Biochemist: The target is an Fe2OG dioxygenase domain-containing protein: MFSAEFAADLVSYLDTLGDSWWFNRKKINSIPTKGITECDYWFLGHNQMPMELRELLFHIAPKVEGAWLGEVLINRYEIGTGMPEHIDQAVYRYNMVIALNDNGDGITINGKFYQDVPGRATIFPIRSEPHEVPPVKNKRYVLIYLYE

The starting design is a 74-residue minibinder: MRRRFRDRDRDRRRREREIIVTLEEFADVIEFLMRELGFSVSELLELIKDMMENGRVKIEVDDRIYTIYLKRRR

Predicted structure:
């Protein structure tokens, strides 16, 4: 949905945000599908990110037919970390995942691995699509839009 | 991206435009600046910060200065 150059520029900006902006999550907050809840990722939430960043990300959000943008957030994975397979429990209808890095990492949805392409959006329904983030080989940022 | 054009006051007024936008239209402007003019993340964040703080921003495109005002919704 946006260029690889813009994605890289966004990553550069995110790298300037000190860890005090981010929240470290050690357990998933969703329904585990394989009984594993342990994780280690960093979360920049809709209400915690710099206000101008939130507004920018809202202004450029892709439109989804029949749905309204509810939230934006960013996950950061340090090398060797990921997220176990789970089903989201949020009140939203769609999860849109936009990769920001081109490092060979990605997301597995319904057992199929999708390698990151910077700026490419992948959308899937919440509450029905098991997904996971295999341990990343490189620091990984992902932009997430939640639609209602 | 800003470049100041040296001119007299009359010449500056010919090269200046004022535009009033809704929030949705401002989002279109931001997307246009990103996609068509290649504005960086830092440039876009500064524009948004200025709009939020002042209700207006100035941008220079093709030697014209646009002053963009956000229309109040309430």
């Amino acid at each position: 949905m946006f260029s690889a150059e813009f994605a890289a520029d966004l990553v550069s900006y995110l790298d300037t945000l000190g860890d005090s902006w981010w929240f470290n999550r050690k357990k998933i907050n969703s329904i585990p599908t394989k009984g594993i809840t342990e994780c280690d990722y960093w979360f920049l939430g809709h209400n915690q990110m710099p206000m101008e960043l939130r507004e920018l990300l809202f202004h450029i959000a892709p439109k989804v037919e029949g749905a309204w943008l509810g939230e934006v957030l960013i996950n950061r994975y340090e090398i060797g970390t990921g997220m176990p397979e789970h089903i989201d429990q949020a009140v939203y209808r769609y999860n849109m995942v936009i990769a920001l890095n081109d490092n060979g990492d990605g997301i597995t949805i319904n057992g199929k691995f999708y390698q990151d392409v910077p700026g490419r959006a992948t959308i899937f329904p919440i509450r029905s699509e098991p997904h996971e983030v295999p341990p990343v080989k490189n620091k990984r940022y992902v932009l997430i839009y939640l639609y209602e | 991206m800003r470049r100041r054009f040296r001119d007299r006051d009359r010449d500056r007024r010919r090269r200046e435009r004022e535009i009033i936008v809704t929030l949705e239209e401002f989002a279109d402007v931001i997307e246009f600046l990103m996609r068509e003019l290649g504005f960086s993340v830092s440039e876009l964040l500064e524009l948004i910060k200025d709009m939020m703080e002042n209700g207006r921003v100035k941008i220079e495109v093709d030697d014209r200065i646009y002053t963009i005002y956000l229309k109040r919704r309430r």

How does it sit?

Structural biologist: Its second helix lies against target Phe2, Phe6, His59 and Ile60. Its third covers a largely hydrophobic patch including target Leu10, Tyr13 and Leu56, bordered by acidic residues. All structures and binding outcomes here are computer predictions, not measurements.

Biochemist: Is the binder improved by E31R with K49R? Glu31 has no steady contact, and Lys49 grazes target Glu52.

Structural biologist: It appears so, and both carry forward. Arg31 hydrogen-bonds to the backbone of target His59 and packs against Ile60, while Arg49 forms a salt bridge with target Glu52. Arginine's reach probably helps, though either substitution could be responsible.

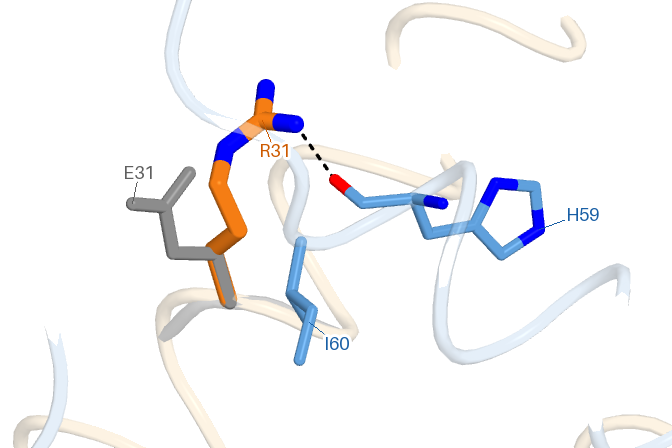
E31R near target His59 and Ile60, with the old side chain gray, the new orange and target residues blue. In every panel, a dashed line is a polar contact in that particular model; the text goes by what most predictions agree on, which may be fewer bonds.

Biochemist: How do F39I and L45Y alter recognition? Phe39, in a loop, brushes target Phe6; Leu45 contacts target Tyr13, Glu52, Leu53 and Leu56.

Structural biologist: Predicted recognition worsens sharply, with no reliable placement of the binder. Tyrosine may be too bulky there, but the loop changes too.

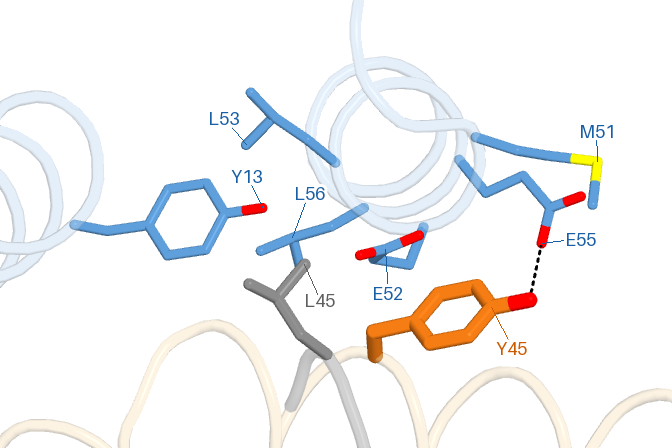
L45Y amid target Tyr13, Glu52, Leu53 and Leu56.

Biochemist: I need something at least as good as the running best. Do E24L, F39A and L45R, at those same positions plus the non-contacting Glu24, clear that bar?

Structural biologist: No, the prediction falls far short. Leu24 stays unengaged and Ala39 still brushes target Phe6. Arg45 keeps target Tyr13 and Glu52 but loses both leucines, suggesting that charge suits this hydrophobic spot poorly.

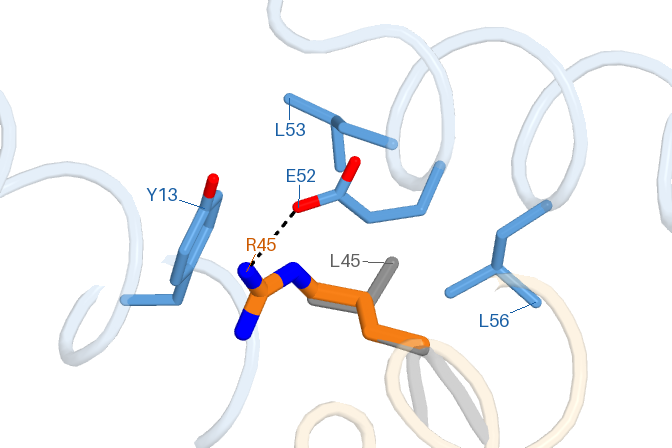
L45R with target Tyr13, Glu52, Leu53 and Leu56.

Biochemist: Would V41K disrupt binding? Val41 nestles among target Phe6, Asp9, Leu10 and Tyr13, its backbone hydrogen-bonded to Asp9.

Structural biologist: Yes, severely in the model, which finds no convincing arrangement. A long, charged lysine probably cannot fit where the compact valine sits.

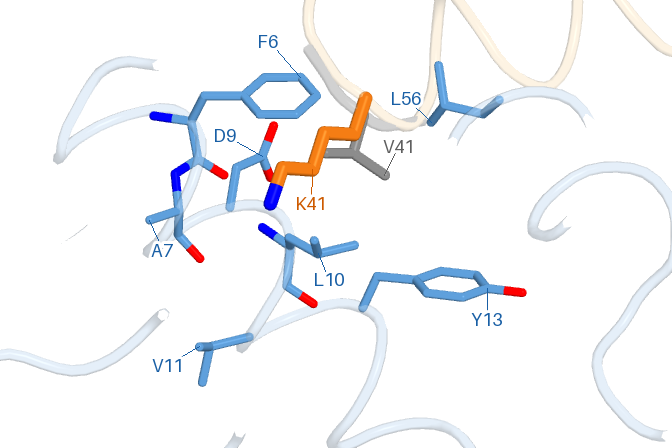
V41K laid onto the earlier design's pose, near target Phe6, Asp9, Leu10 and Tyr13.

Biochemist: True or false: L23M, A27E and F39I together would outperform the running best. Leu23 grazes target His59, Ala27 rests against it, and Phe39 brushes target Phe6.

Structural biologist: False, the mutant is predicted to do far worse. Met23 still grazes His59, Glu27 adds a hydrogen bond to it, and Ile39 brushes target Asp9 instead. These contacts don't explain the drop.

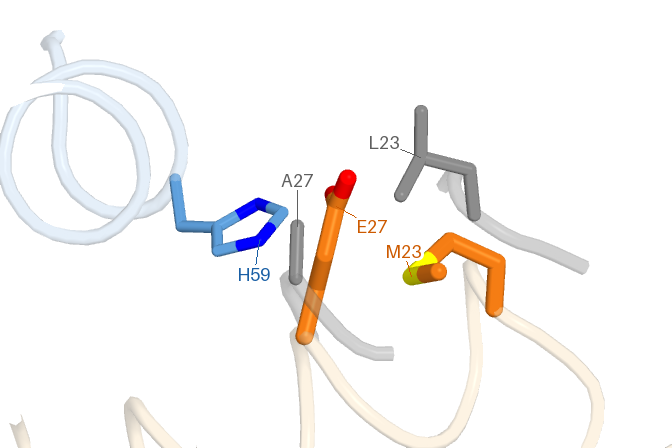
A27E and L23M beside target His59.

Biochemist: Determine whether binding rises after M34F, V41N and R49K. Met34 contacts target Phe2, Phe6 and Ile60, Val41 occupies its pocket, and Arg49 pairs with target Glu52.

Structural biologist: No, predicted binding falls steeply, and the binder's position becomes uncertain. Polar asparagine in the valine pocket is a plausible cause, but so are a bulkier Phe34 and the reversal of K49R.

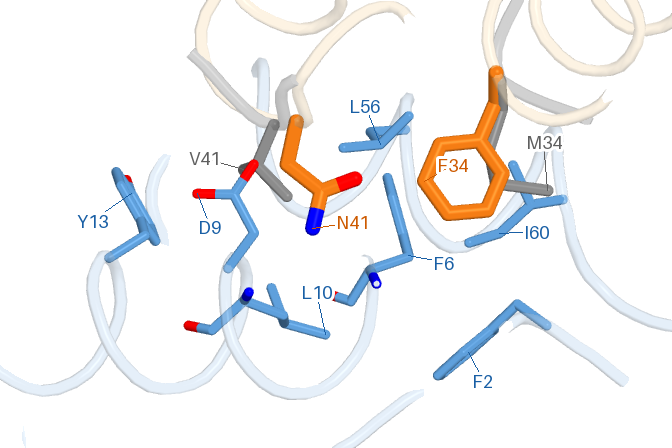
V41N and M34F laid onto the earlier design's pose, near target Phe2, Phe6, Leu10 and Tyr13.

Biochemist: Is the binder improved by L45A alone, trimming the side chain that meets target Tyr13, Glu52, Leu53 and Leu56?

Structural biologist: It appears not; predicted binding worsens greatly. Ala45 reaches only Glu52, and binder Leu44 loses target Phe6. Leucine's hydrophobic bulk seems to seat this helix.

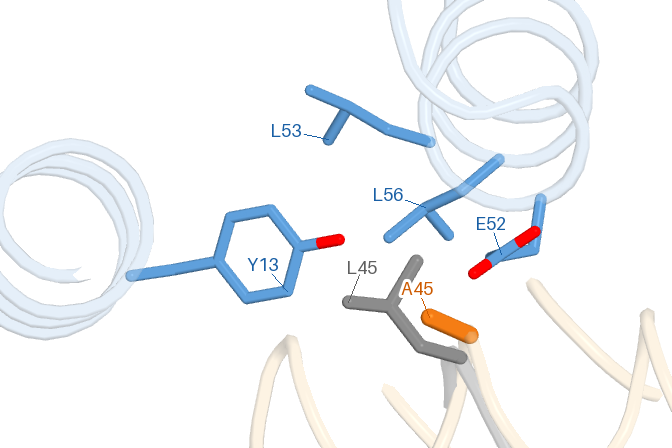
L45A with target Tyr13, Glu52, Leu53 and Leu56.

Biochemist: How do E24Q and F39E alter recognition? Glu24 has no steady partner, and Phe39 only skims target Phe6.

Structural biologist: Recognition worsens in the prediction. Contacts at both positions are unchanged, so they offer no explanation. Phe39 might support the binder's own fold, but it never changes alone.

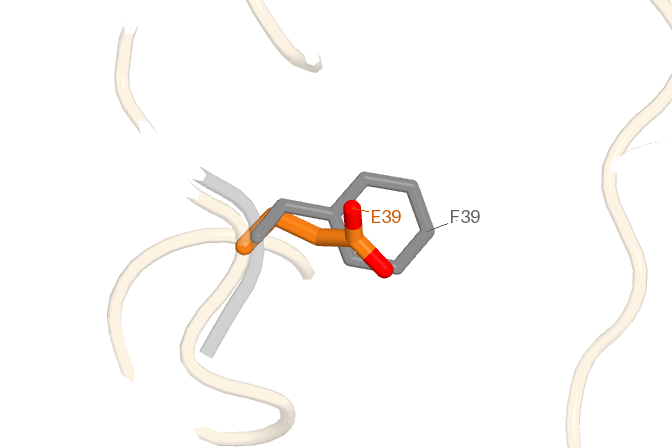
F39E, with no target residue close enough to be drawn.

Biochemist: Does a mutant with I30M, I48V and D63G at least match the running best? Ile30 contacts target His59, Ile48 contacts target Glu52, Glu55, Leu56 and His59, and binder Asp63 has no steady contact.

Structural biologist: Yes, it is predicted to surpass it, and all three are kept. Met30 holds His59, Val48 gives up only that histidine, and Gly63 stays unengaged. Binder Asp28 gains a salt bridge with target Lys63, while Arg31 now packs against that lysine and hydrogen-bonds to target Ala61's backbone. The helices may settle differently, but no single substitution can be credited.

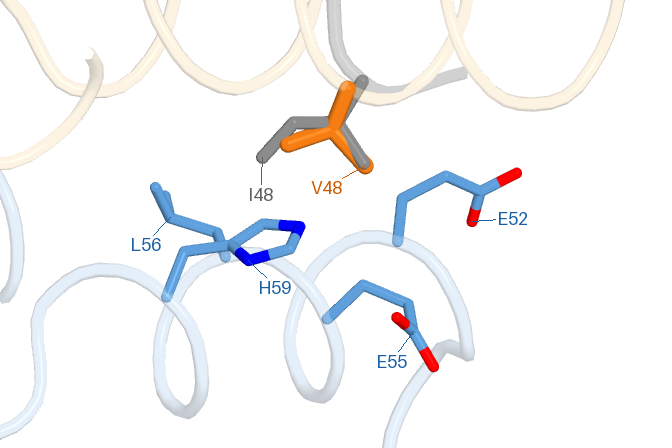
I48V with target Glu52, Glu55, Leu56 and His59.

Biochemist: Would R35Q with V41T disrupt binding? Arg35 now skims target Met1, Ile60 and Pro62; Val41 still sits in its pocket.

Structural biologist: Yes, predicted binding is badly disrupted. Gln35 grazes only Met1. Thr41 hydrogen-bonds to target Leu10's backbone but loses Phe6 and the backbone bond to Asp9. Threonine is shaped like valine, so its polarity may be the trouble, though R35Q could contribute.

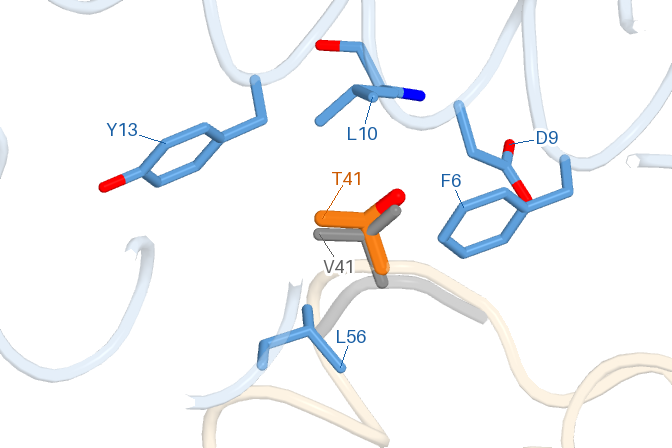
V41T among target Phe6, Asp9, Leu10, Tyr13 and Leu56.

Biochemist: True or false: L23V, where leucine grazes target His59, would outperform the running best.

Structural biologist: False, the prediction is roughly a tie, so Leu23 stays. Valine makes the same glancing contact, which probably contributes little.

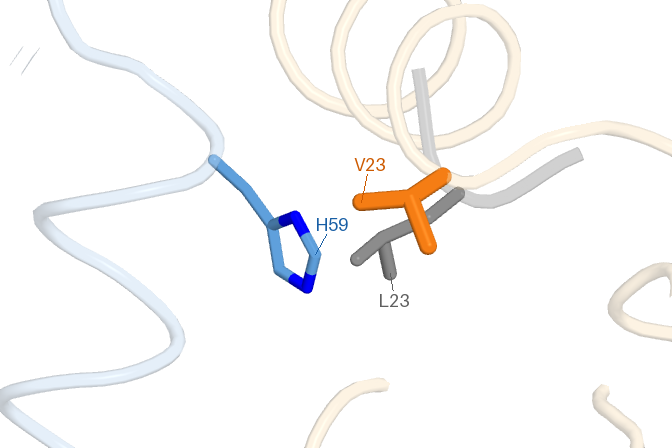
L23V beside target His59.

Biochemist: Determine whether binding rises after L45K and M52S. Leu45 currently contacts target Tyr13, Glu52 and Leu56; binder Met52 contacts target Met51 and Glu55.

Structural biologist: No, computed binding falls. Lys45 retains only Tyr13, and Ser52 has no steady contact. Lost packing at either position could account for it.

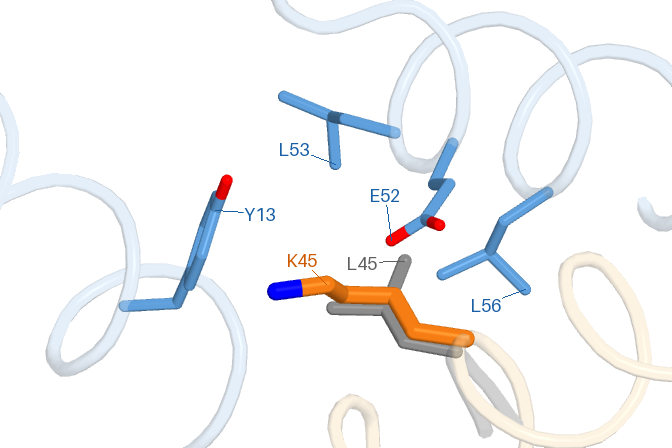
L45K with target Tyr13, Glu52, Leu53 and Leu56.

Biochemist: Is the binder improved by A27S, where alanine rests against target His59?

Structural biologist: The prediction says so, and it joins the running best. Ser27 keeps the packing and adds a hydrogen bond to His59. Glutamate also bonded there in a mutant that fared poorly, so being small and neutral may matter too.

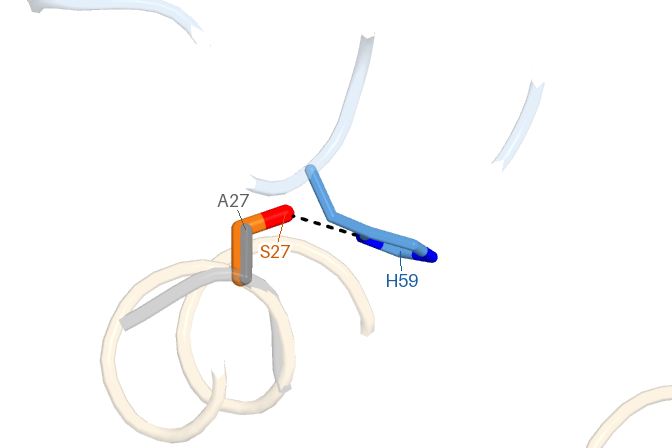
A27S beside target His59.

Biochemist: How do F26L, R31Y and R49Y alter recognition? Phe26 now leans on target His59. Arg31 bonds to the target backbone at His59 and Ala61 and contacts Ile60 and Lys63, while Arg49 pairs with target Glu52.

Structural biologist: Modelled recognition worsens. Leu26 keeps His59, but Tyr31 retains only Ile60, Tyr49 merely grazes Glu52, and binder Met52 loses target Glu55. The arginines' polar bonds probably outweigh any repulsion between Arg31 and target Lys63.

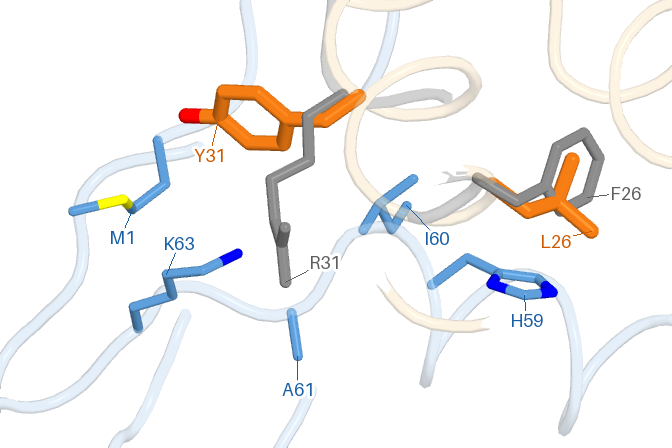
R31Y and F26L near target His59, Ile60, Ala61 and Lys63.

Biochemist: Can E24K, F26G and D28N together meet the running best's standard? Glu24 now skims target Lys63, Phe26 contacts target His59, and Asp28 forms the salt bridge with Lys63.

Structural biologist: No, they fall far short in the model. Lys24 and Asn28 have no steady contacts, and Gly26 scarcely reaches His59. Binder Leu23 loses its packing on that histidine, Arg31 its bond to the His59 backbone, and Val41 its bond to target Asp9. Removing acids near a lysine probably hurts, and glycine may loosen the helix.

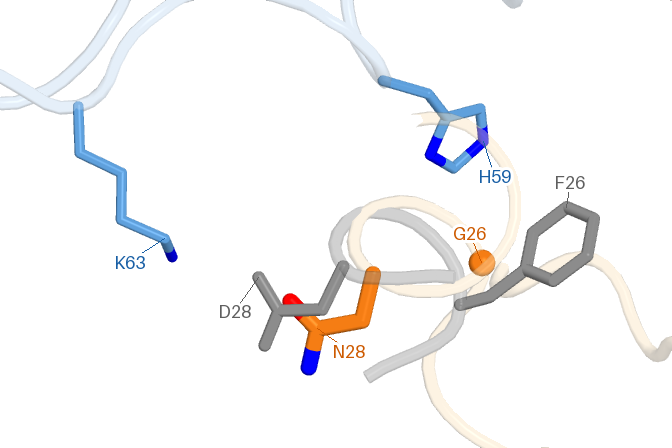
F26G and D28N near target His59 and Lys63.

Biochemist: Would F26M, R35E and V41T disrupt binding? Phe26 contacts target His59, Arg35 skims target Met1, Ile60 and Pro62, and Val41 fills the pocket by target Phe6.

Structural biologist: Yes, predicted binding weakens. Met26 keeps His59, Glu35 grazes only Met1, and Thr41 again trades Phe6 and the Asp9 bond for a bond to target Leu10's backbone. Binder Glu24 gains a salt bridge with target Lys63, Leu45 regains target Leu53, and Met52 shifts from target Glu55 to Glu52, while Leu23 loses His59. The gains apparently don't compensate.

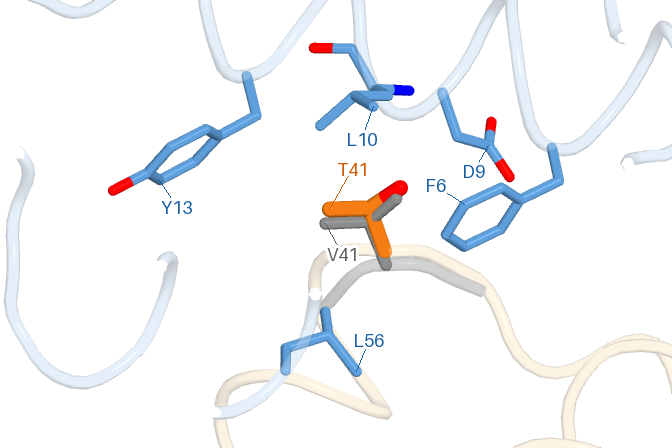
V41T with target Phe6, Asp9, Leu10, Tyr13 and Leu56.

Biochemist: Which design is best overall?

Structural biologist: The one carrying A27S, I30M, E31R, I48V, K49R and D63G. It is predicted to bind far better than the start, with a confidently modelled interface.

Its sequence is: MRRRFRDRDRDRRRREREIIVTLEEFSDVMRFLMRELGFSVSELLELVRDMMENGRVKIEVDGRIYTIYLKRRR

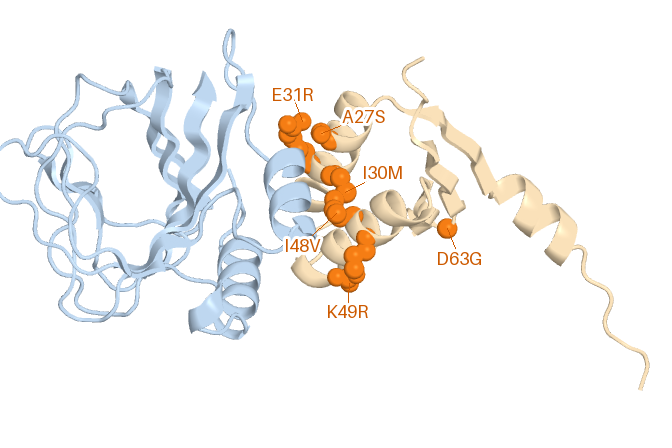
The final complex, target pale blue and binder pale orange, with side chains that differ from the start as orange spheres.

Biochemist: What does this target want from a binder?

Structural biologist: The predictions favor a hydrophobic core: compact Val41 against target Phe6, Leu10 and Tyr13, and Leu45 against target Tyr13 and Leu56, flanked by binder Met34, Leu44, Val48 and Met52. Around target His59, they favor packing from Phe26 and Met30 and a small hydrogen-bonding Ser27. At the edges, they favor Arg31 reaching the target backbone, acidic Asp28 facing target Lys63, and basic Arg49 facing target Glu52, though these are never tested singly.

They most clearly disfavor lysine at binder position 41 and alanine at 45. Mutants with other polar, charged or aromatic replacements at those positions also fare worse, as do all that replace Phe39. An added hydrogen bond looks worthwhile when the surrounding packing survives.